A methionine followed by a pair of glycines marks one loop of the binding site on this target, a cell entry (Mce) related family protein. The site also includes a second methionine, two phenylalanines and several charged side chains.

Target sequence: MNDFNKQIVEEFRANEGRVGGMFEGKNVLLLTTIGAKSGAERLSPLVYTRDGDRYVVAASMGGAPKNPAWYHNLVANPKVTLEVGTEKFEATATVIADRAERDRLYAGMVAHAEGFADYEKNTSRLIPIVVLER

The starting design is a 74-residue minibinder: NRLRGFKFLHETKEGVKVYRKDKGDNVIFIVQDKDGDLYEFEFDKIVLSKYLKSDKDAIQFILYVYNQLYGEKD

Co-folded model of the target and the binder:
């Protein structure tokens, strides 16, 4: 884990899941996926929302043109680990294929953090929505 | 030379370097890893204006994106 991610993770764990800087005022979780080729764990801090008992994340990457490694990892291995607040647990990841459901959940991300509307404008790729359930 | 015209912004403890070049209404970042490999990112300035108010904000943003896309290669 590189030094930048290490600092985010340390802050998350020391502050009951709260992280400042670019994450200030946002719901953040830590997602652990299994590398599709290597089998190595990848830990990724992400903004999330809730949809009932489901956790919702977007593979937005600030509108960068490609999906992140953690997205590809959970497509290959949908059994993931989440840290939320002070809790750590396993979840199953599902990429939302239905466009209407994807759009509804993405609008929830925008309502939580308006930058997600800007991320869609920066890219032509359809930003995936992933639902995580324990 | 892919770094021609870029302004150096930052180097991490791991030797990862961040460069920036403005191109009209867009900003281009290059991240150079410790092995010398270059990764290029282009963003609309207006779209990211909330996150690009200072060099510190821009550095934090692009290092997060770089790490999520290419960090700890798999």
């Amino acid at each position: 884990m590189n030094d930048f991610n290490k600092q985010i993770v340390e802050e998350f764990r020391a502050n009951e899941g709260r992280v400042g800087g670019m994450f200030e005022g946002k719901n953040v979780l830590l997602l652990t996926t299994i590398g599709a080729k290597s089998g190595a764990e990848r830990l990724s801090p992400l903004v999330y929302t809730r949809d009932g008992d489901r956790y919702v994340v977007a593979a937005s990457m600030g509108g960068a043109p490609k999906n992140p490694a953690w997205y590809h990892n959970l497509v290959a291995n949908p059994k993931v680990t989440l840290e939320v607040g002070t809790e750590k647990f396993e979840a199953t990841a599902t990429v939302i294929a239905d466009r209407a459901e994807r759009d509804r959940l993405y609008a929830g991300m925008v309502a939580h953090a308006e930058g997600f509307a800007d991320y869609e404008k920066n890219t032509s790729r359809l930003i995936p929505i992933v639902v995580l359930e324990r | 030379n892919r770094l021609r015209g870029f302004k150096f912004l930052h180097e991490t403890k791991e030797g990862v370097k961040v460069y920036r070049k403005d191109k009209g209404d867009n900003v281009i970042f290059i991240v150079q890893d410790k092995d010398g490999d270059l990764y290029e990112f282009e963003f609309d300035k207006i779209v990211l204006s909330k996150y690009l108010k200072s060099d510190k904000d821009a550095i934090q943003f692009i290092l997060y994106v770089y790490n999520q896309l290419y960090g700890e290669k798999d």

All structures and binding outcomes here come from computation, and none is measured. The binder meets the target mainly through its second helix, with further contacts from helix 1, strand 4 and loops. Each round alters the current lead, initially the starting design, and is compared with it. Substitutions always refer to the binder.

## Round 1: L69I

Problem: L69, on helix 2, rests against the target's K66 and P68. What happens when it becomes its isomer, isoleucine?

Solution: L69I ranks higher and becomes the current lead. I69 keeps target K66 and trades P68 for M61. Branching nearer the backbone may fit better beside that methionine.

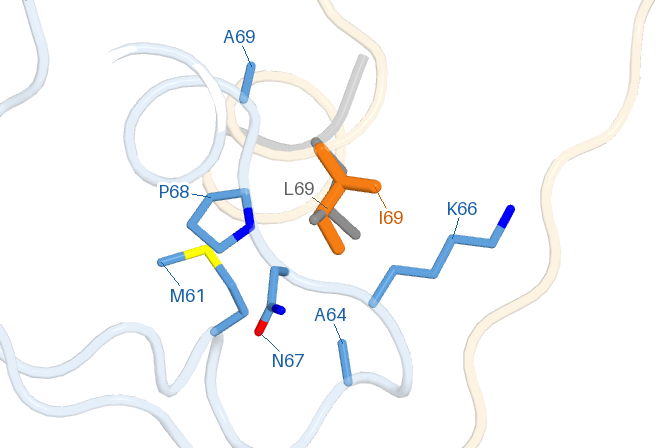
L69I beside target M61, K66 and P68, with the old side chain in gray, the new one in orange and target residues in blue. Here and below, any dashes link polar atoms that lie close in one sampled model; the description keeps to bonds found in a majority of the models.

## Round 2: V65W

Problem: V65, on helix 2, also touches target M61. How does tryptophan fare there?

Solution: V65W ranks far lower and is dropped. The complex cannot be modelled with confidence, so there are no contacts to interpret. The large ring plausibly lacks room.

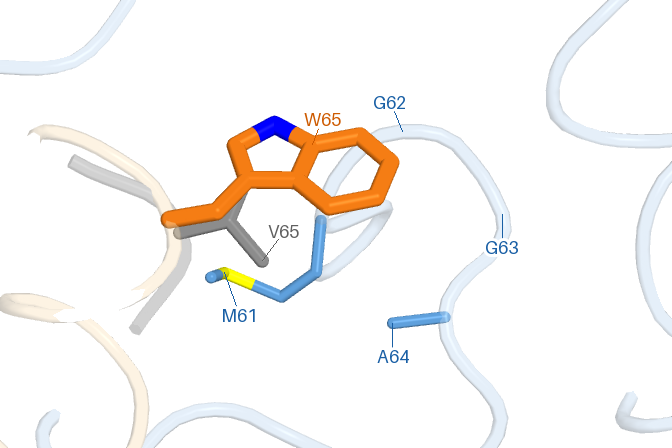
V65W with target M61, G62, G63 and A64.

## Round 3: K50E

Problem: K50, on helix 1, forms a salt bridge with target D118. What does reversing its charge do?

Solution: K50E is predicted to boost binding and is kept. E50 pairs with target K26, and binder Y51 gains contact with target M22, although binder I59 and L63 leave target F4. With both charges available on the target, the K26 pairing may seat this helix better.

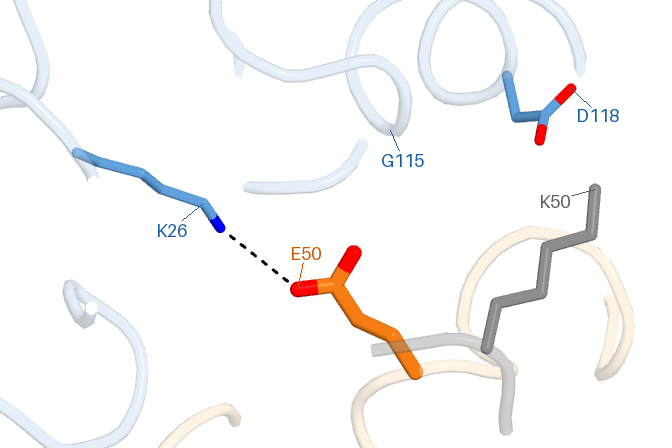
K50E with target K26, G115 and D118.

## Round 4: V65M

Problem: What if V65, lying against target M61, becomes a methionine itself?

Solution: V65M scores below the current lead, so valine stays. M65 still touches target M61, and contacts appear elsewhere with target D3, N5 and P45, none of which explains the decline. A long, flexible chain may be costly to fit here.

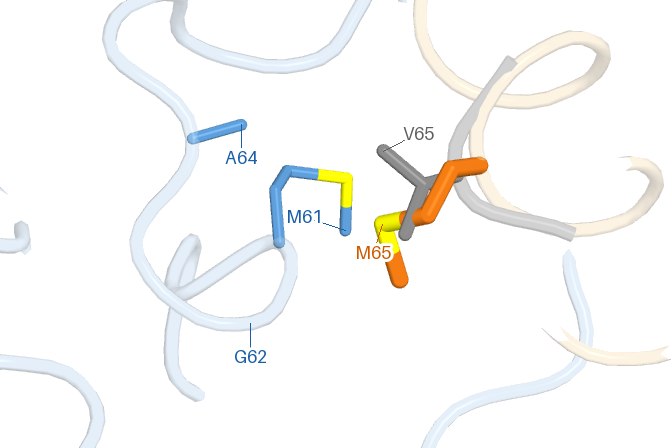
V65M near target M61, G62 and A64.

## Round 5: I69K

Problem: I69 sits against target M61 and K66. How does lysine compare at this position on helix 2?

Solution: I69K ranks far worse, and isoleucine is retained. No reliable arrangement of the complex emerges. A likely reason is that lysine replaces compact hydrophobic packing with a positive charge beside target K66.

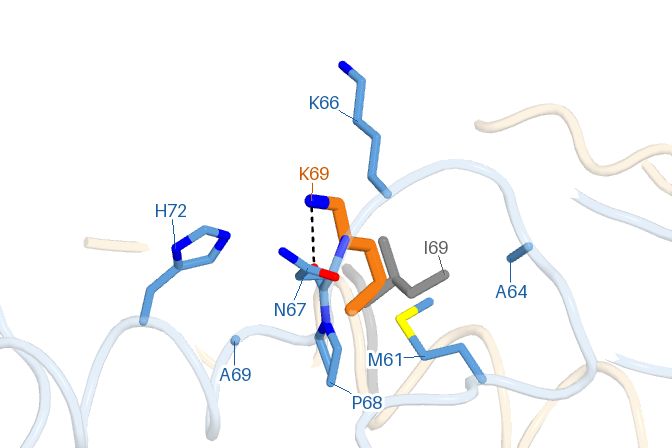
I69K among target residues including M61, K66 and P68.

## Round 6: V65L

Problem: Leucine is one carbon larger than valine. What follows when it takes over V65's contact with target M61?

Solution: V65L ranks about level and is not adopted. L65 keeps the contact, while binder F61 shifts from target G62 to M22. Taken together, the substitutions here suggest a space suited to compact, branched side chains.

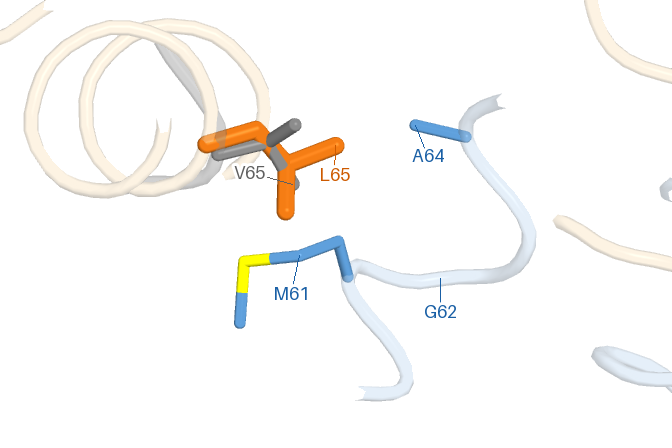
V65L alongside target M61, G62 and A64.

## Round 7: Y64R

Problem: Y64, on helix 2, lies against target M22 and F23 and hydrogen bonds to the backbone of target P45. What does arginine do in its place?

Solution: Y64R is predicted to diminish binding sharply and is discarded. R64 keeps those partners. Elsewhere, binder Q68 loses its hydrogen bond to target S44, and binder E72 gains a salt bridge with target R42. The likely cost is placing a charge in a hydrophobic patch: the same neighbors can suit one side chain much better than another.

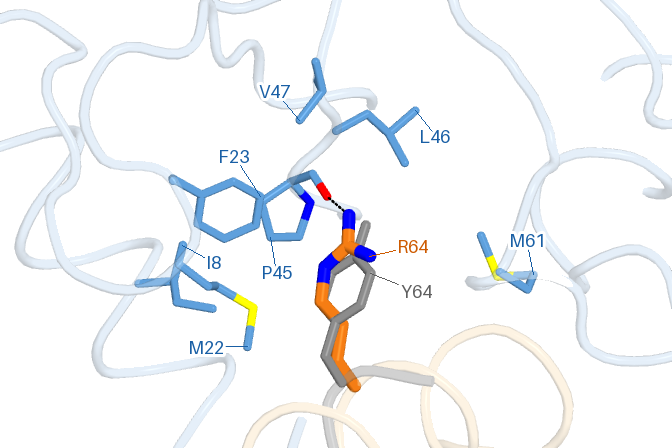
Y64R with target M22, F23, P45 and M61.

## Round 8: L48S

Problem: L48, on helix 1, only grazes target G62. What is the effect of a small, polar serine?

Solution: L48S scores far below the current lead and is set aside. S48 gains a hydrogen bond to target N122, but binder E42 loses its backbone bond to that residue, and binder V47 and Y51 change partners. Leucine probably supports the binder's own packing, holding helix 1 in position.

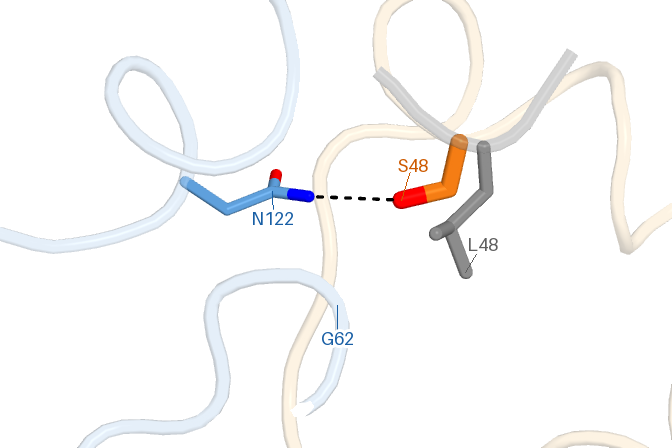
L48S with target G62 and N122.

## Round 9: D74T

Problem: D74, at the binder's C-terminus, has no stable target contact in the current lead. Does threonine change the ranking?

Solution: Hardly at all, and aspartate stays. T74 finds no lasting partner either, as might be expected of a mobile chain end.

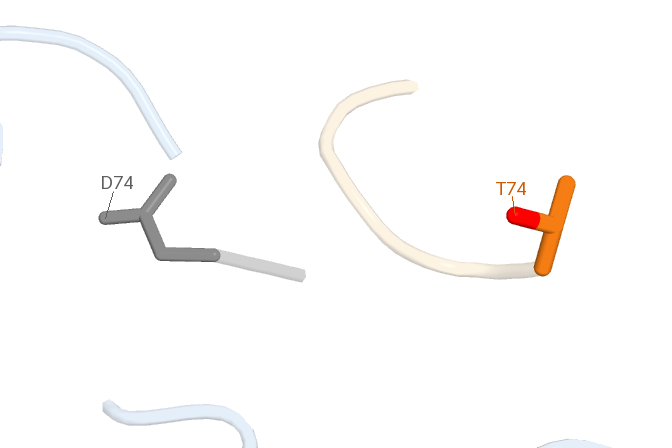
D74T, with the old binder overlaid on the new pose and no target residue near enough to draw.

## Round 10: N67Y

Problem: N67, on helix 2, hydrogen bonds through its backbone to target R42. How does tyrosine fare here?

Solution: N67Y is computed to be favorable and joins the current lead. In place of that bond, Y67 lies against target N2 and F4, and binder L63 regains contact with F4. The broad ring probably helps cover this phenylalanine.

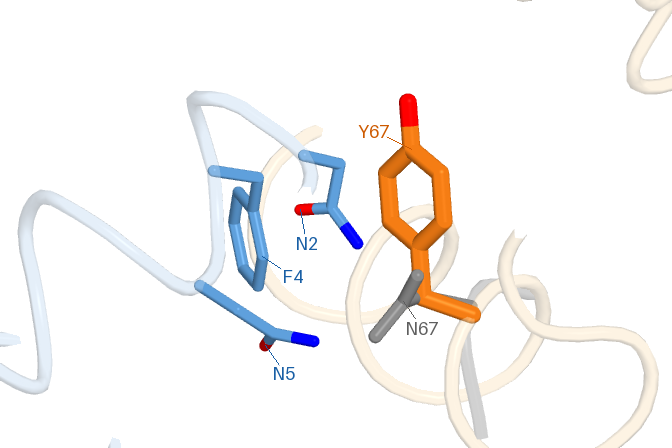
N67Y beside target N2, F4 and N5.

## Round 11: L48I/D57L

Problem: L48 on helix 1 brushes target G62, while D57 on helix 2 has no consistent target partner. What comes of making them isoleucine and leucine together?

Solution: L48I/D57L ranks better, and both substitutions carry forward. I48 still only skims G62, L57 reaches target G21 and M22, and binder Y51 gains a hydrogen bond to target K26. Added hydrophobic cover on M22 is a plausible reason, but neither substitution is tested alone, so the credit belongs to the pair.

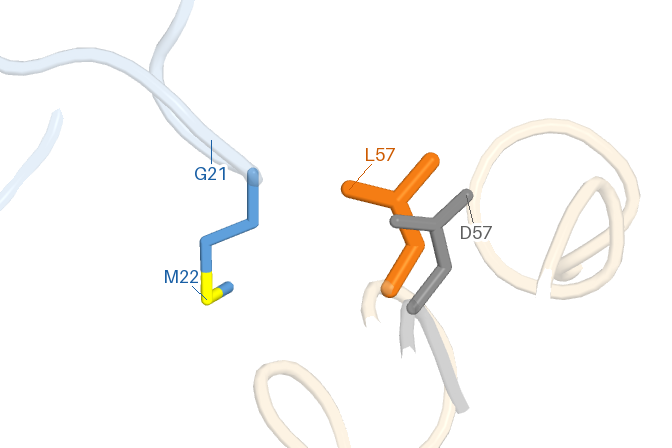
D57L beside target G21 and M22.

## Round 12: Q60A

Problem: Q60, on helix 2, touches target F4 and M22 and hydrogen bonds to the M22 backbone. What does trimming it to alanine do?

Solution: Q60A scores about the same, so glutamine stays. A60 retains only the F4 contact. The lost hydrogen bond may be worth little more than the bonds to water that replace it.

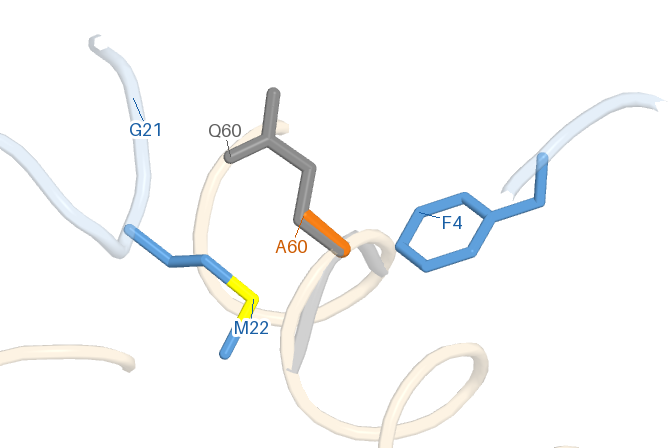
Q60A with target F4, G21 and M22.

## Round 13: Y64W

Problem: Y64 now contacts target F4, M22, F23 and P45, and bonds to the P45 backbone. How does tryptophan compare?

Solution: The two rank about evenly, and tyrosine is retained. W64 keeps the hydrogen bond and exchanges packing against target P45 for M61, which binder V65 no longer touches. This hydrophobic patch seems to accept a larger ring without rewarding it.

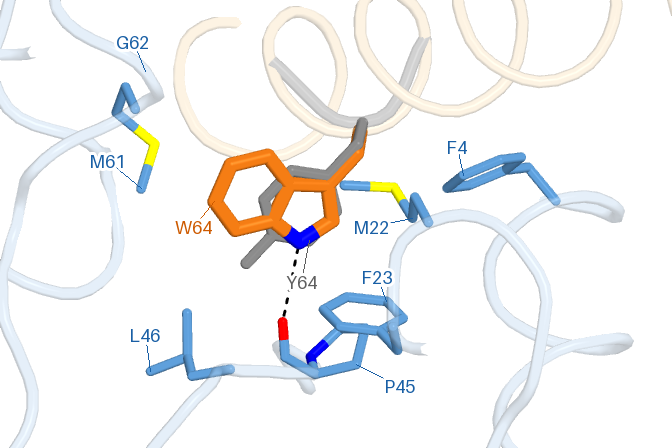
Y64W amid target F4, M22, F23, P45 and M61.

## Round 14: K13F

Problem: K13, in a binder loop, makes only glancing contact with target D3. What does phenylalanine bring?

Solution: K13F is computed to be roughly neutral and is not kept. F13 remains at the fringe of D3, while binder E14 picks up target N2. The position is probably too peripheral to matter much.

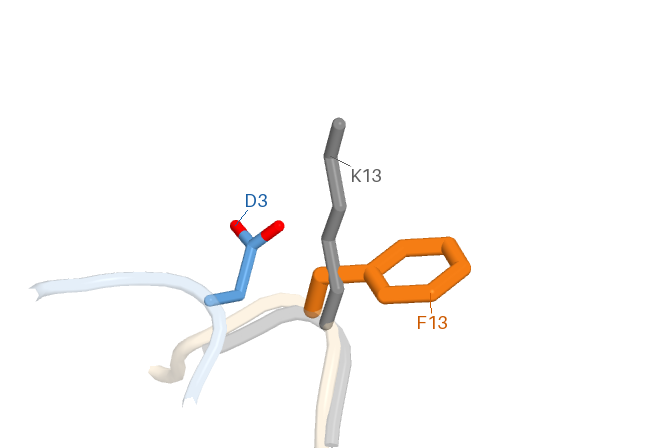
K13F near target D3.

## Round 15: Y64F

Problem: Y64 sits among target F4, M22, F23 and P45, with its hydroxyl bonded to the P45 backbone. What happens when phenylalanine removes that hydroxyl?

Solution: Predicted binding is about unchanged, and the current lead stands. F64 contacts target F4, M22, F23 and M61. The P45 hydrogen bond disappears, as does the one from binder Q68 to target S44. Considering arginine and tryptophan too, an uncharged aromatic ring appears to be what counts.

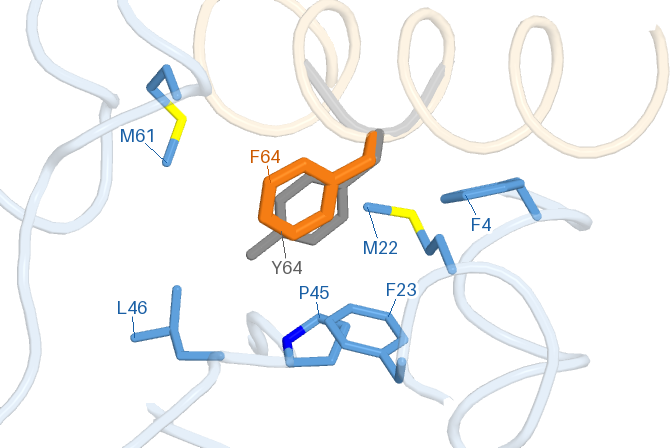
Y64F with target F4, M22, F23, P45 and M61.

## Round 16: I46K

Problem: I46, on helix 1, lies just within reach of target D118. What does a positive lysine do there?

Solution: I46K ranks alongside the current lead and is left out. K46 scarcely meets D118 and forms no salt bridge, perhaps because it points toward solvent.

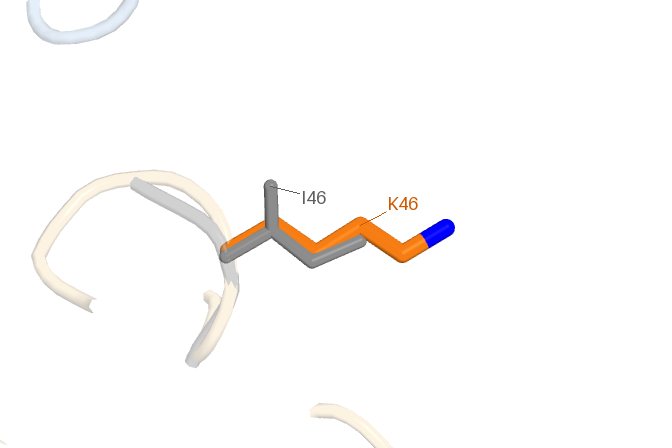
I46K, with no target residue close enough to show.

## Round 17: Y51F

Problem: Y51, on helix 1, touches target M22 and hydrogen bonds to target K26 and Y119. How does phenylalanine fare?

Solution: Y51F scores about even, and tyrosine remains. F51 keeps the M22 contact without the hydrogen bonds, suggesting that the hydroxyl adds little overall.

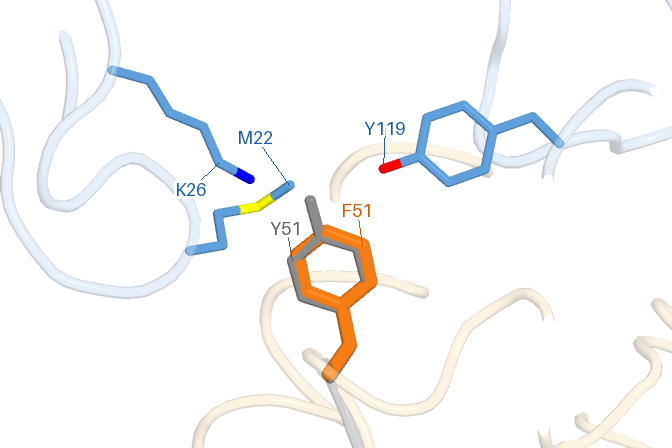
Y51F beside target M22, K26 and Y119.

## Round 18: D44K

Problem: D44, on strand 4, hydrogen bonds through its backbone to target N122. What follows from switching it to lysine?

Solution: The ranking barely moves, and D44K is not taken up. K44 preserves that bond and adds one to the backbone of target K121. A contact made by the main chain is probably indifferent to the side chain's charge.

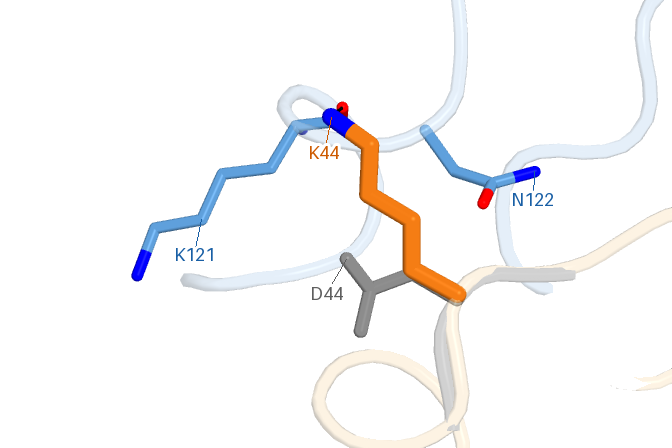
D44K with target K121 and N122.

## The resulting design

The best design overall is the lead from round 11. It carries L48I/K50E/D57L/N67Y/I69 in place of the starting residues, the last of these from L69I, and ranks far above the start, with a confidently predicted interface.

Final sequence: NRLRGFKFLHETKEGVKVYRKDKGDNVIFIVQDKDGDLYEFEFDKIVISEYLKSDKLAIQFILYVYYQIYGEKD

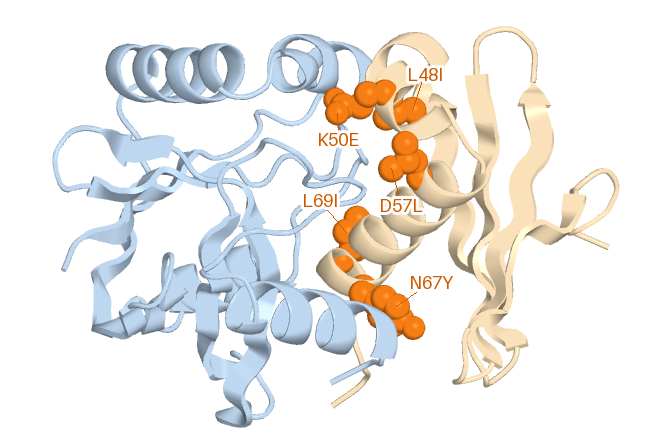
The whole final complex, with the target in pale blue, the binder in pale orange and side chains that differ from the start as orange spheres.

## What this target wants

The predictions favor a helix that lays hydrophobic side chains across target F4, M22, F23 and M61. On the binder, that means an aromatic ring at 64, where tyrosine, phenylalanine and tryptophan rank alike, with valine or leucine at 65 and isoleucine at 69 against target M61. Tyrosine at 67 extends the coverage of target F4. Leucine at 57, beside target M22, is favored in combination with isoleucine at 48.

On helix 1, the predictions prefer glutamate at 50, paired with target K26, and a branched hydrophobic residue at 48. The side-chain hydrogen bonds from binder positions 51, 60 and 64 each appear dispensable, and the substitutions tried at 13, 44, 46 and 74 make little difference. Binder F43, V47 and Q68 also sit in the interface, but their preferences are untested.

The changes to avoid, by these predictions, are positive charge at 64 or 69, a long or bulky side chain at 65, and a small polar residue at 48.